Substitutions in an antibody Fv designed against ThiS

The target was ThiS, a small bacterial sulfur-carrier protein of thiamine biosynthesis.

Target sequence: MQNAIKIHVNGEARTCRSGATVSDLLTELDIKTERVAVELNLEILDRAALGQRQIKDGDRVEIMSFIGGGSF

Starting Fv: VH: EVQLQQSGPELVKPGASVKISCKASGYDFKKHATHWVKQSHGKSLEWVGYTFLLLGLIGYNQKFKSKATLTLDNSSRTAYMELRSLTSEDSAVYYCVRINNFYPLDGIYYWGQGTTLTVSS VL: DIKMTQSPSSMYASLGERVTITCKASQGISDYLSWFQQKPGKSPKTLIYRASNLKDGVPSRFSGSGSGQDYSLTISSLEYEDMGIYYCLQFDSVPLTFGAGTKLELK

Antibody residues are marked HC (heavy chain) or LC (light chain) and numbered sequentially along each chain; unmarked residues belong to the target. The site comprised a strand surface including Ala37, Glu39 and Glu62 to Ser65, bordered by loops carrying Asn10, Ile31, Arg35, Ile44, Ile67 and Phe72. All structures and binding effects described here were computed, and none was measured.

1. HC K31V with LC Y32L/S93G left computed binding about unchanged. In CDR-H1, HC Val31 gave up the lysine's salt bridges to Glu39 and Glu62, while LC Leu32 lost the tyrosine's hydrogen bond to Arg35. New packing elsewhere, including HC Phe52 against Met64, may have compensated. The starting design was kept.

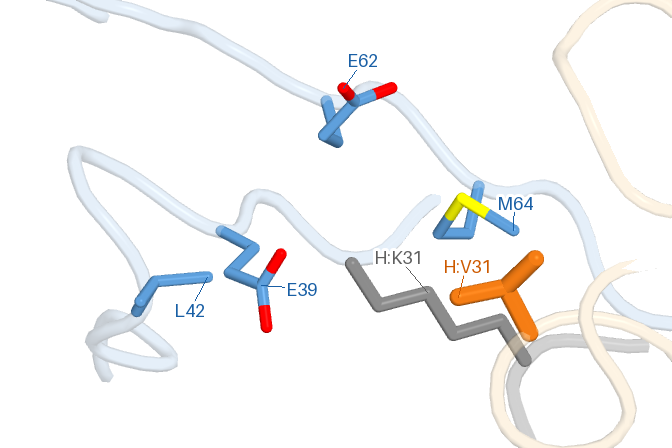
HC K31V near Glu39, Glu62 and Met64, with the old side chain gray, the new one orange and target residues blue. In every panel, a dashed line is a polar contact in that particular model; a bond that most other predictions lack is treated as absent in the text.

2. HC L57M/N101Y/D106S was predicted to be harmless but was not adopted. In CDR-H3, HC Tyr101 replaced the asparagine's hydrogen bonds to Ser65 with packing against Ser65, Ile67 and Gly68, and HC Ser106 lost contact. The pose shifted, pulling HC Tyr103 from Asn10, Ile31 and Ile63, while new contacts around Phe66 and Ile67 possibly offset the losses.

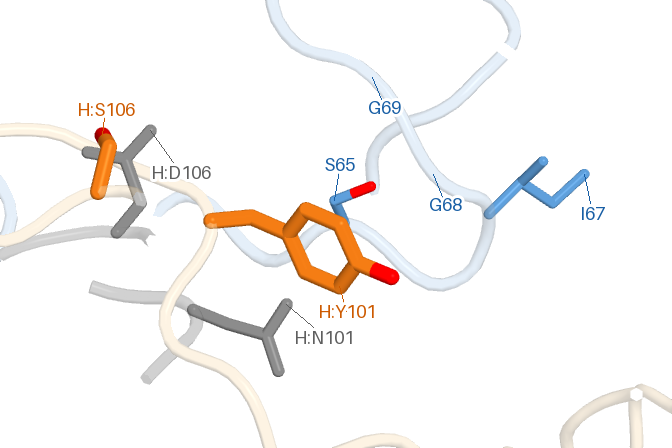
HC N101Y/D106S near Ser65, Ile67 and Gly68, with the old binder overlaid on the new pose.

3. HC L55G/D106T with LC Y32F was predicted to weaken binding. The original residues had contacted Ala37 and Phe72 (HC Leu55), Ser65 (HC Asp106) and Arg35 (LC Tyr32). The variant could not be placed reliably, leaving the responsible substitution unidentified.

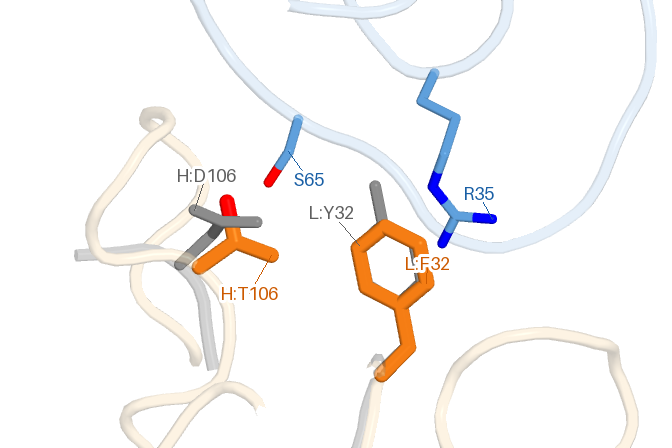
LC Y32F and HC D106T near Arg35 and Ser65, overlaid on the earlier pose.

4. With HC K31Y/L54V and LC D31N, computed binding went up. HC Tyr31 exchanged the salt bridges for a hydrogen bond to Glu39 and packing against Glu39, Glu62 and Met64, plausibly suiting a patch that is both polar and greasy. HC Val54 in CDR-H2 kept Met64 but lost Ile44, HC Phe52 gained Met64, and LC position 31 stayed off the target. All three substitutions were carried forward, their individual contributions unresolved.

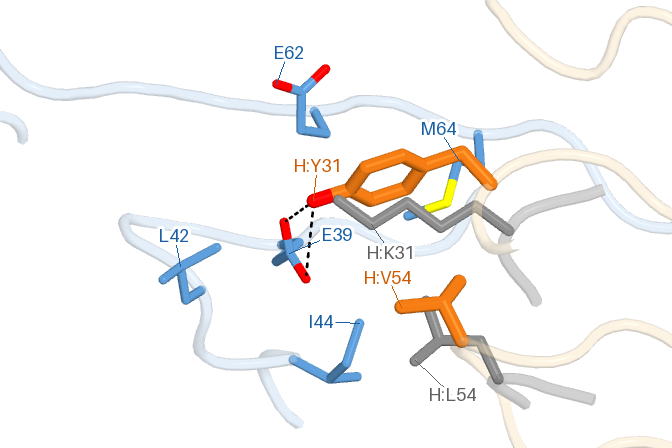
HC K31Y/L54V near Glu39, Ile44, Glu62 and Met64.

5. HC H35L/N101Y with LC F91M was expected to give a weaker binder. HC Tyr101 lay along Met64 to Ile67 but retained only the backbone-to-backbone hydrogen bond with Ser65. HC Leu35 lost a marginal Ile67 contact, and LC Asp92 lost its backbone bond to Arg35. A new backbone bond from LC Met91 to Gly68 apparently did not compensate.

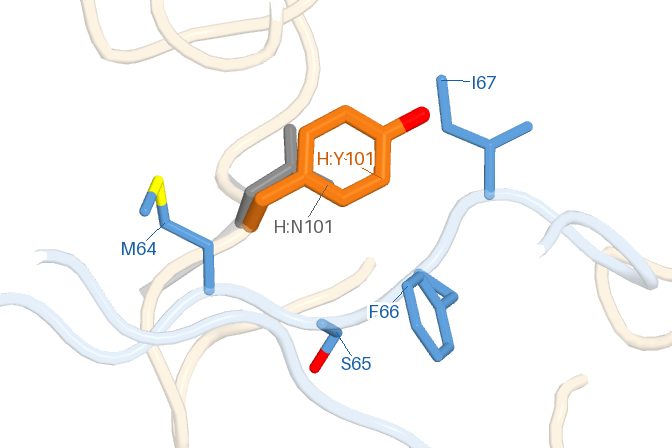
HC N101Y beside Met64, Ser65, Phe66 and Ile67.

6. Computed binding went down sharply with HC Y31P/D106N and LC Y32Q, and no dependable pose emerged. Proline cannot reproduce the hydrogen bond from HC Tyr31 to Glu39 and constrains the backbone, but residues contacting Ser65 and Arg35 had changed too.

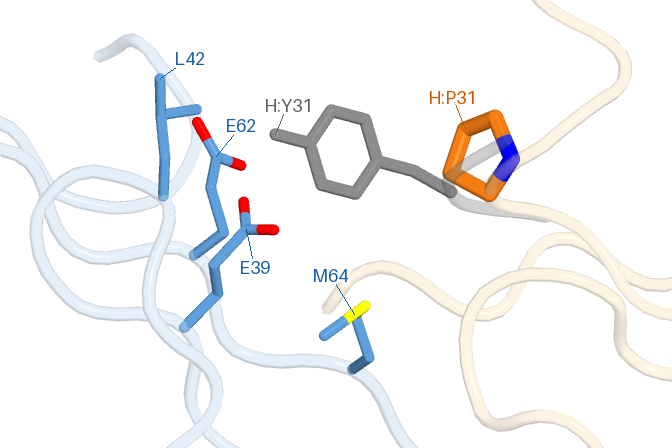
HC Y31P near Glu39, Glu62 and Met64.

7. HC K30G/Y31M with LC L96T was predicted to be harmful. HC Met31 touched Met64 but neither glutamate, HC Gly30 lost a faint Glu39 contact, and HC Val54 left Met64. In CDR-L3, the smaller, more polar LC Thr96 only grazed Ile67, where leucine had packed. Either region could have contributed.

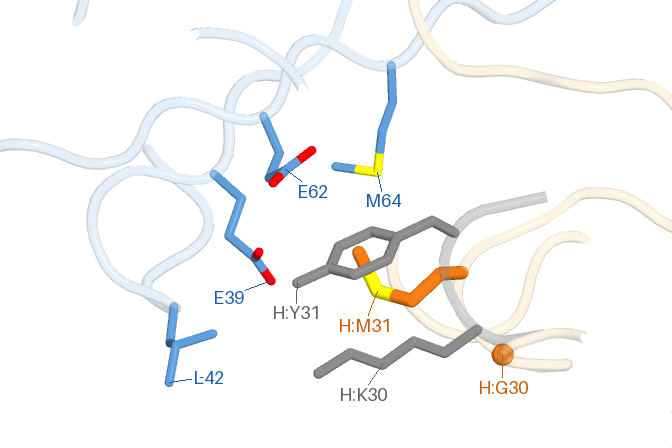
HC K30G/Y31M near Glu39, Glu62 and Met64.

8. HC Y103F with LC S93P/L96I made little difference to computed binding and was not retained. HC Phe103 kept the contacts with Asn10 and Ile31 and added packing against Val36 and Ile63 to Ser65. Both new LC residues lost touch with Ile67, and LC Asp92 lost its backbone bond to Arg35, so gains and losses may have cancelled.

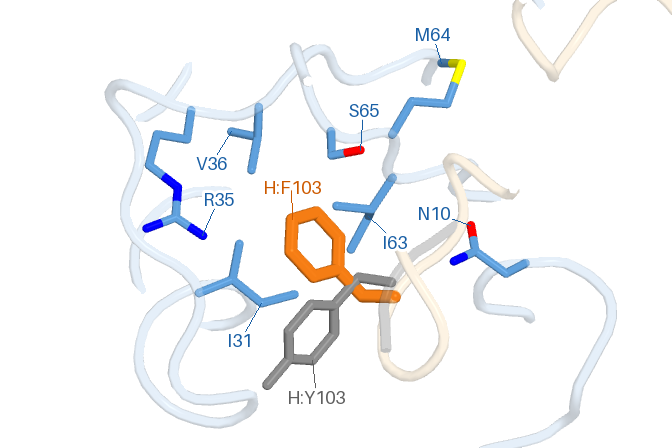
HC Y103F among Asn10, Ile31, Val36 and Ile63 to Ser65.

9. HC Y31F with LC S93Y was predicted to weaken binding greatly. No trustworthy complex was obtained. Phenylalanine lacks the hydroxyl that presumably linked HC Tyr31 to Glu39, but a bulky LC Tyr93 might also have crowded Ile67, which the serine had only brushed.

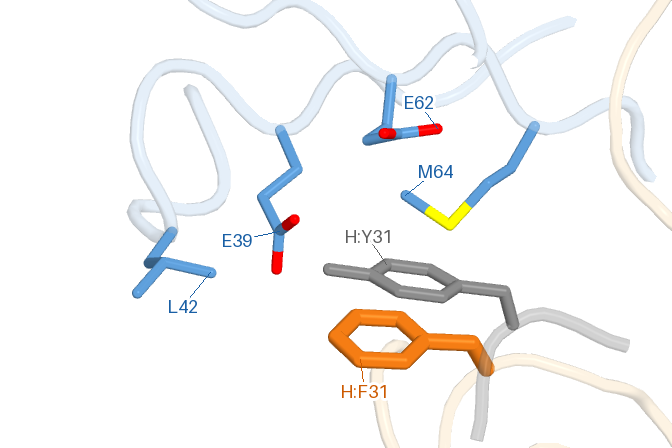
HC Y31F near Glu39, Glu62 and Met64.

10. HC Y31F/Y50F/Y103D was expected to produce a much weaker binder. Its pose was unresolved. Besides removing the same hydroxyl, it put a charge where HC Tyr103 had met hydrophobic Ile31, probably a poor match. HC Tyr50 had made no stable target contact.

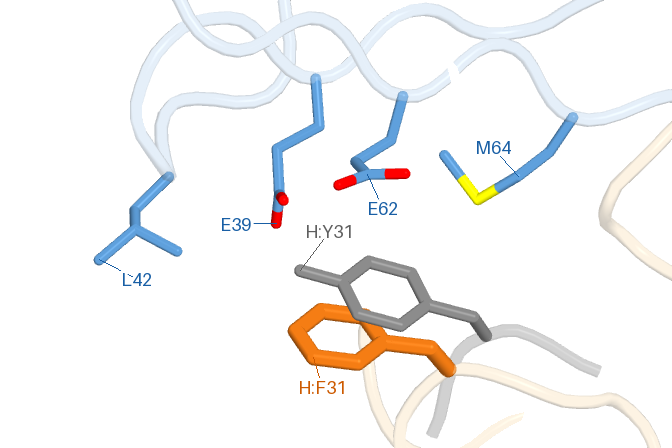
HC Y31F near Glu39, Glu62 and Met64, overlaid on the earlier pose.

11. With HC L55S alone, computed binding went down steeply. HC Leu55 had rested against Ala37 and Ile44, and the serine variant found no reliable pose. A small polar side chain probably cannot cover this hydrophobic patch.

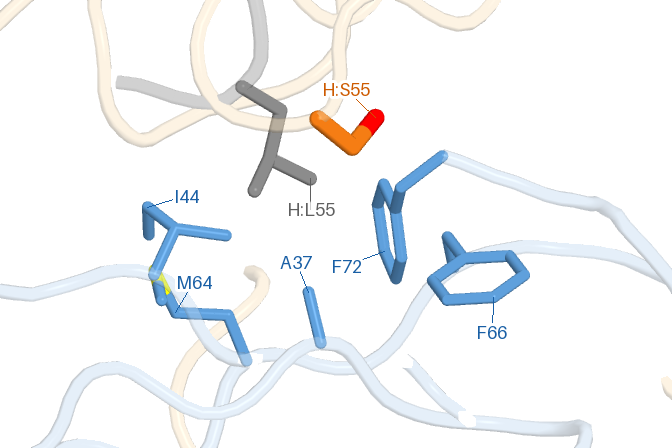
HC L55S near Ala37, Ile44 and Phe72.

12. HC F52V/L55S was predicted to be very harmful, again without a credible pose. It shrank the aromatic residue lying against Met64, but because HC L55S alone had caused a large predicted loss, the valine's effect could not be judged.

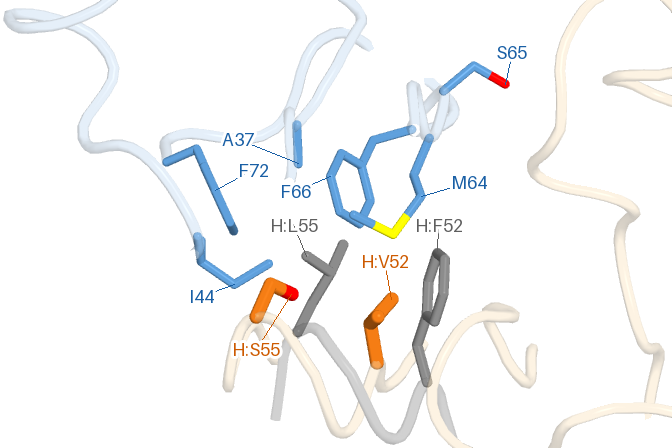
HC F52V/L55S near Ala37, Ile44 and Met64.

13. HC Y31L/Y103L/D106S was predicted to weaken binding severely. The substitutions touched the Glu39, Ile31 and Ser65 contacts at once, and the variant could not be positioned with confidence. Leucine cannot hydrogen-bond to Glu39 through its side chain, although that loss was not isolated.

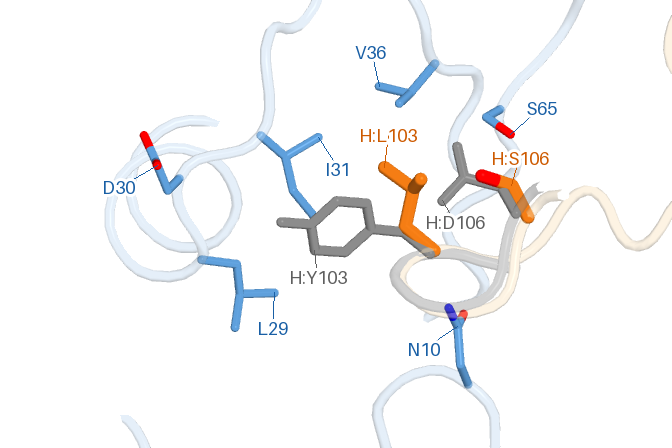
HC Y103L/D106S near Asn10, Ile31 and Ser65.

14. HC L55F with LC S93G lowered computed binding. HC Phe55 kept Ala37 and Ile44 and also reached Met64 and Phe72, while LC Gly93 shifted a slight contact from Ile67 to Gly68. The contacts did not explain the decline; the ring may have fitted less well than leucine, or glycine may have loosened CDR-L3.

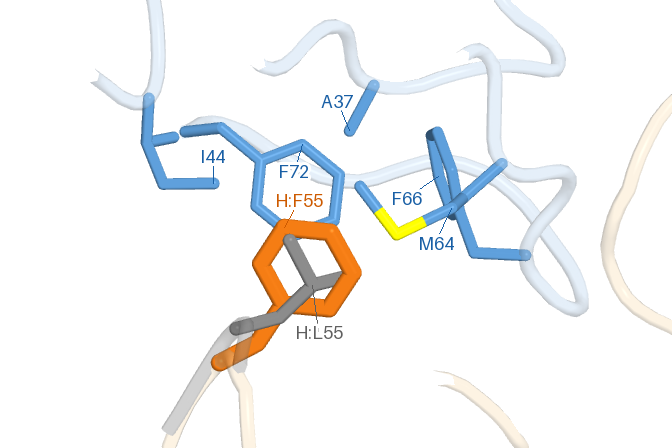
HC L55F near Ala37, Ile44, Met64 and Phe72.

15. HC Y103V was predicted to strengthen binding. HC Val103 kept the backbone bond to Asn10 and the Ile31 contact, added packing against Ile63, Met64 and Ser65, and restored a backbone-to-backbone bond with Ile63 seen in the starting design. Compact, β-branched valine favors an extended backbone and may have helped CDR-H3 pair with the target strand. This became the best design so far.

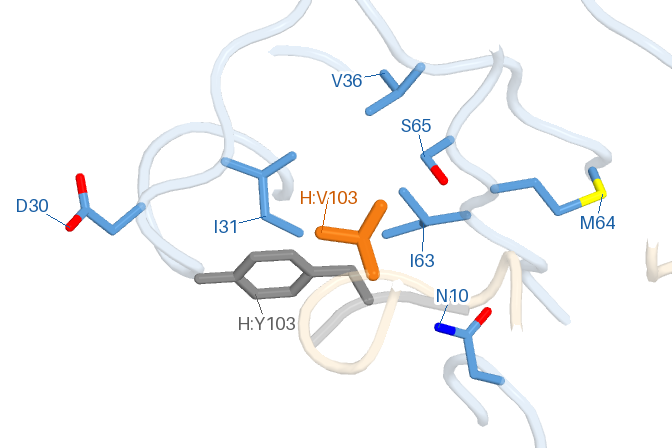
HC Y103V among Asn10, Ile31 and Ile63 to Ser65.

16. HC L57M was predicted to be harmless. The CDR-H2 side chain moved from Phe72 to Phe66, apparently an even trade of hydrophobic contacts, and the leucine was kept.

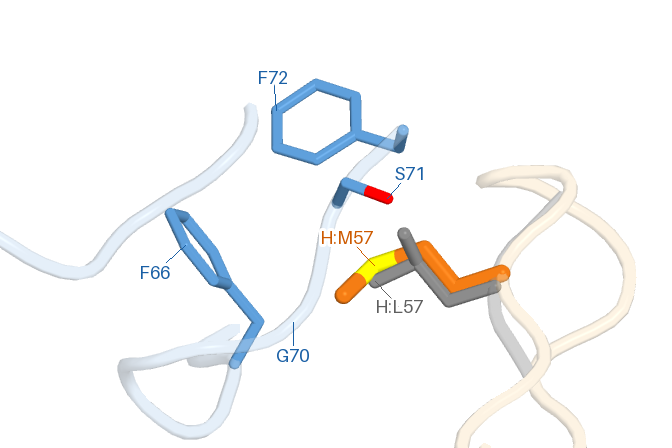
HC L57M near Phe66 and Phe72.

17. With HC N101Y alone, computed binding went down markedly. The ring packed against Met64, Ser65 and Ile67, but the asparagine's side-chain bonding to Ser65 disappeared, and HC Val103 lost its backbone bonds to Asn10 and Ile63. Tyrosine thus seemed to disturb the loop's strand pairing, a cost that the accompanying substitutions and shifted pose may have masked in trial 2.

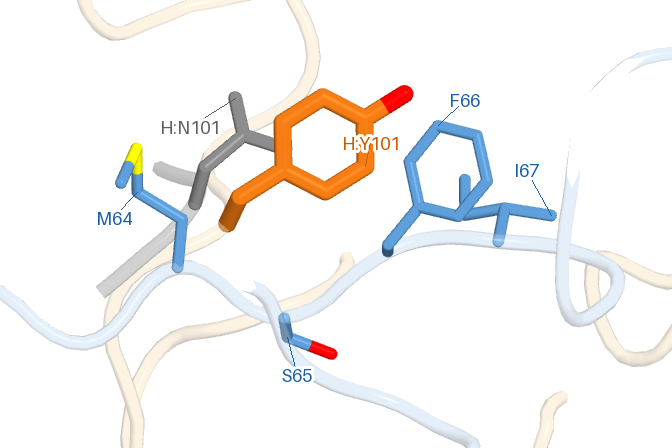
HC N101Y beside Met64, Ser65, Phe66 and Ile67.

18. HC K30R/F102Y was predicted to be helpful and was adopted. HC Tyr102 preserved the phenylalanine's packing against Asn10, Glu62 and Met64 and added a hydrogen bond to Glu62. HC Arg30 only skimmed Leu42, making the new hydroxyl the likelier cause, although it was not tested alone.

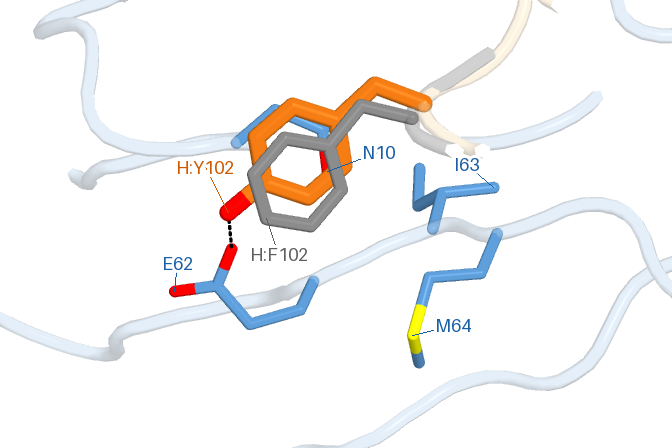
HC F102Y near Asn10, Glu62 and Met64.

The best design overall combined HC K30R/K31Y/L54V/F102Y/Y103V with LC D31N. It had a confidently modelled interface and was expected to be a much stronger binder than the starting Fv.

Final Fv: VH: EVQLQQSGPELVKPGASVKISCKASGYDFRYHATHWVKQSHGKSLEWVGYTFLVLGLIGYNQKFKSKATLTLDNSSRTAYMELRSLTSEDSAVYYCVRINNYVPLDGIYYWGQGTTLTVSS VL: DIKMTQSPSSMYASLGERVTITCKASQGISNYLSWFQQKPGKSPKTLIYRASNLKDGVPSRFSGSGSGQDYSLTISSLEYEDMGIYYCLQFDSVPLTFGAGTKLELK

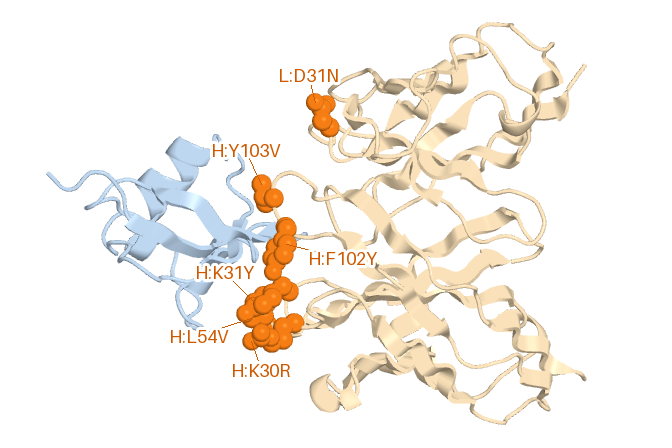
The final complex, with the target pale blue, the binder pale orange and side chains that differ from the start as orange spheres.

Overall, the predictions favored a CDR-H3 hydrogen-bonded along the Ile63 to Ser65 strand, with asparagine at HC 101 and compact, hydrophobic valine at HC 103. They also favored tyrosines at HC 31 and HC 102, each able to cover Met64 while hydrogen-bonding to a glutamate (Glu39 and Glu62, respectively), although both arrived with other substitutions. The patch around Ala37 was best served by leucine at HC 55, while HC 57 accepted leucine or methionine. HC Phe52 and HC Val54 against Met64, HC Asp106 at Ser65, LC Tyr32 and LC Asp92 at Arg35, and LC Val94 and LC Leu96 against Ile67 completed the interface.

The predictions argued most directly against serine at HC 55 and tyrosine at HC 101 and, less conclusively, against replacing HC Tyr31 or putting a charge at HC 103. Additional packing did not reliably improve computed binding, particularly when it displaced hydrogen bonds to the target strand.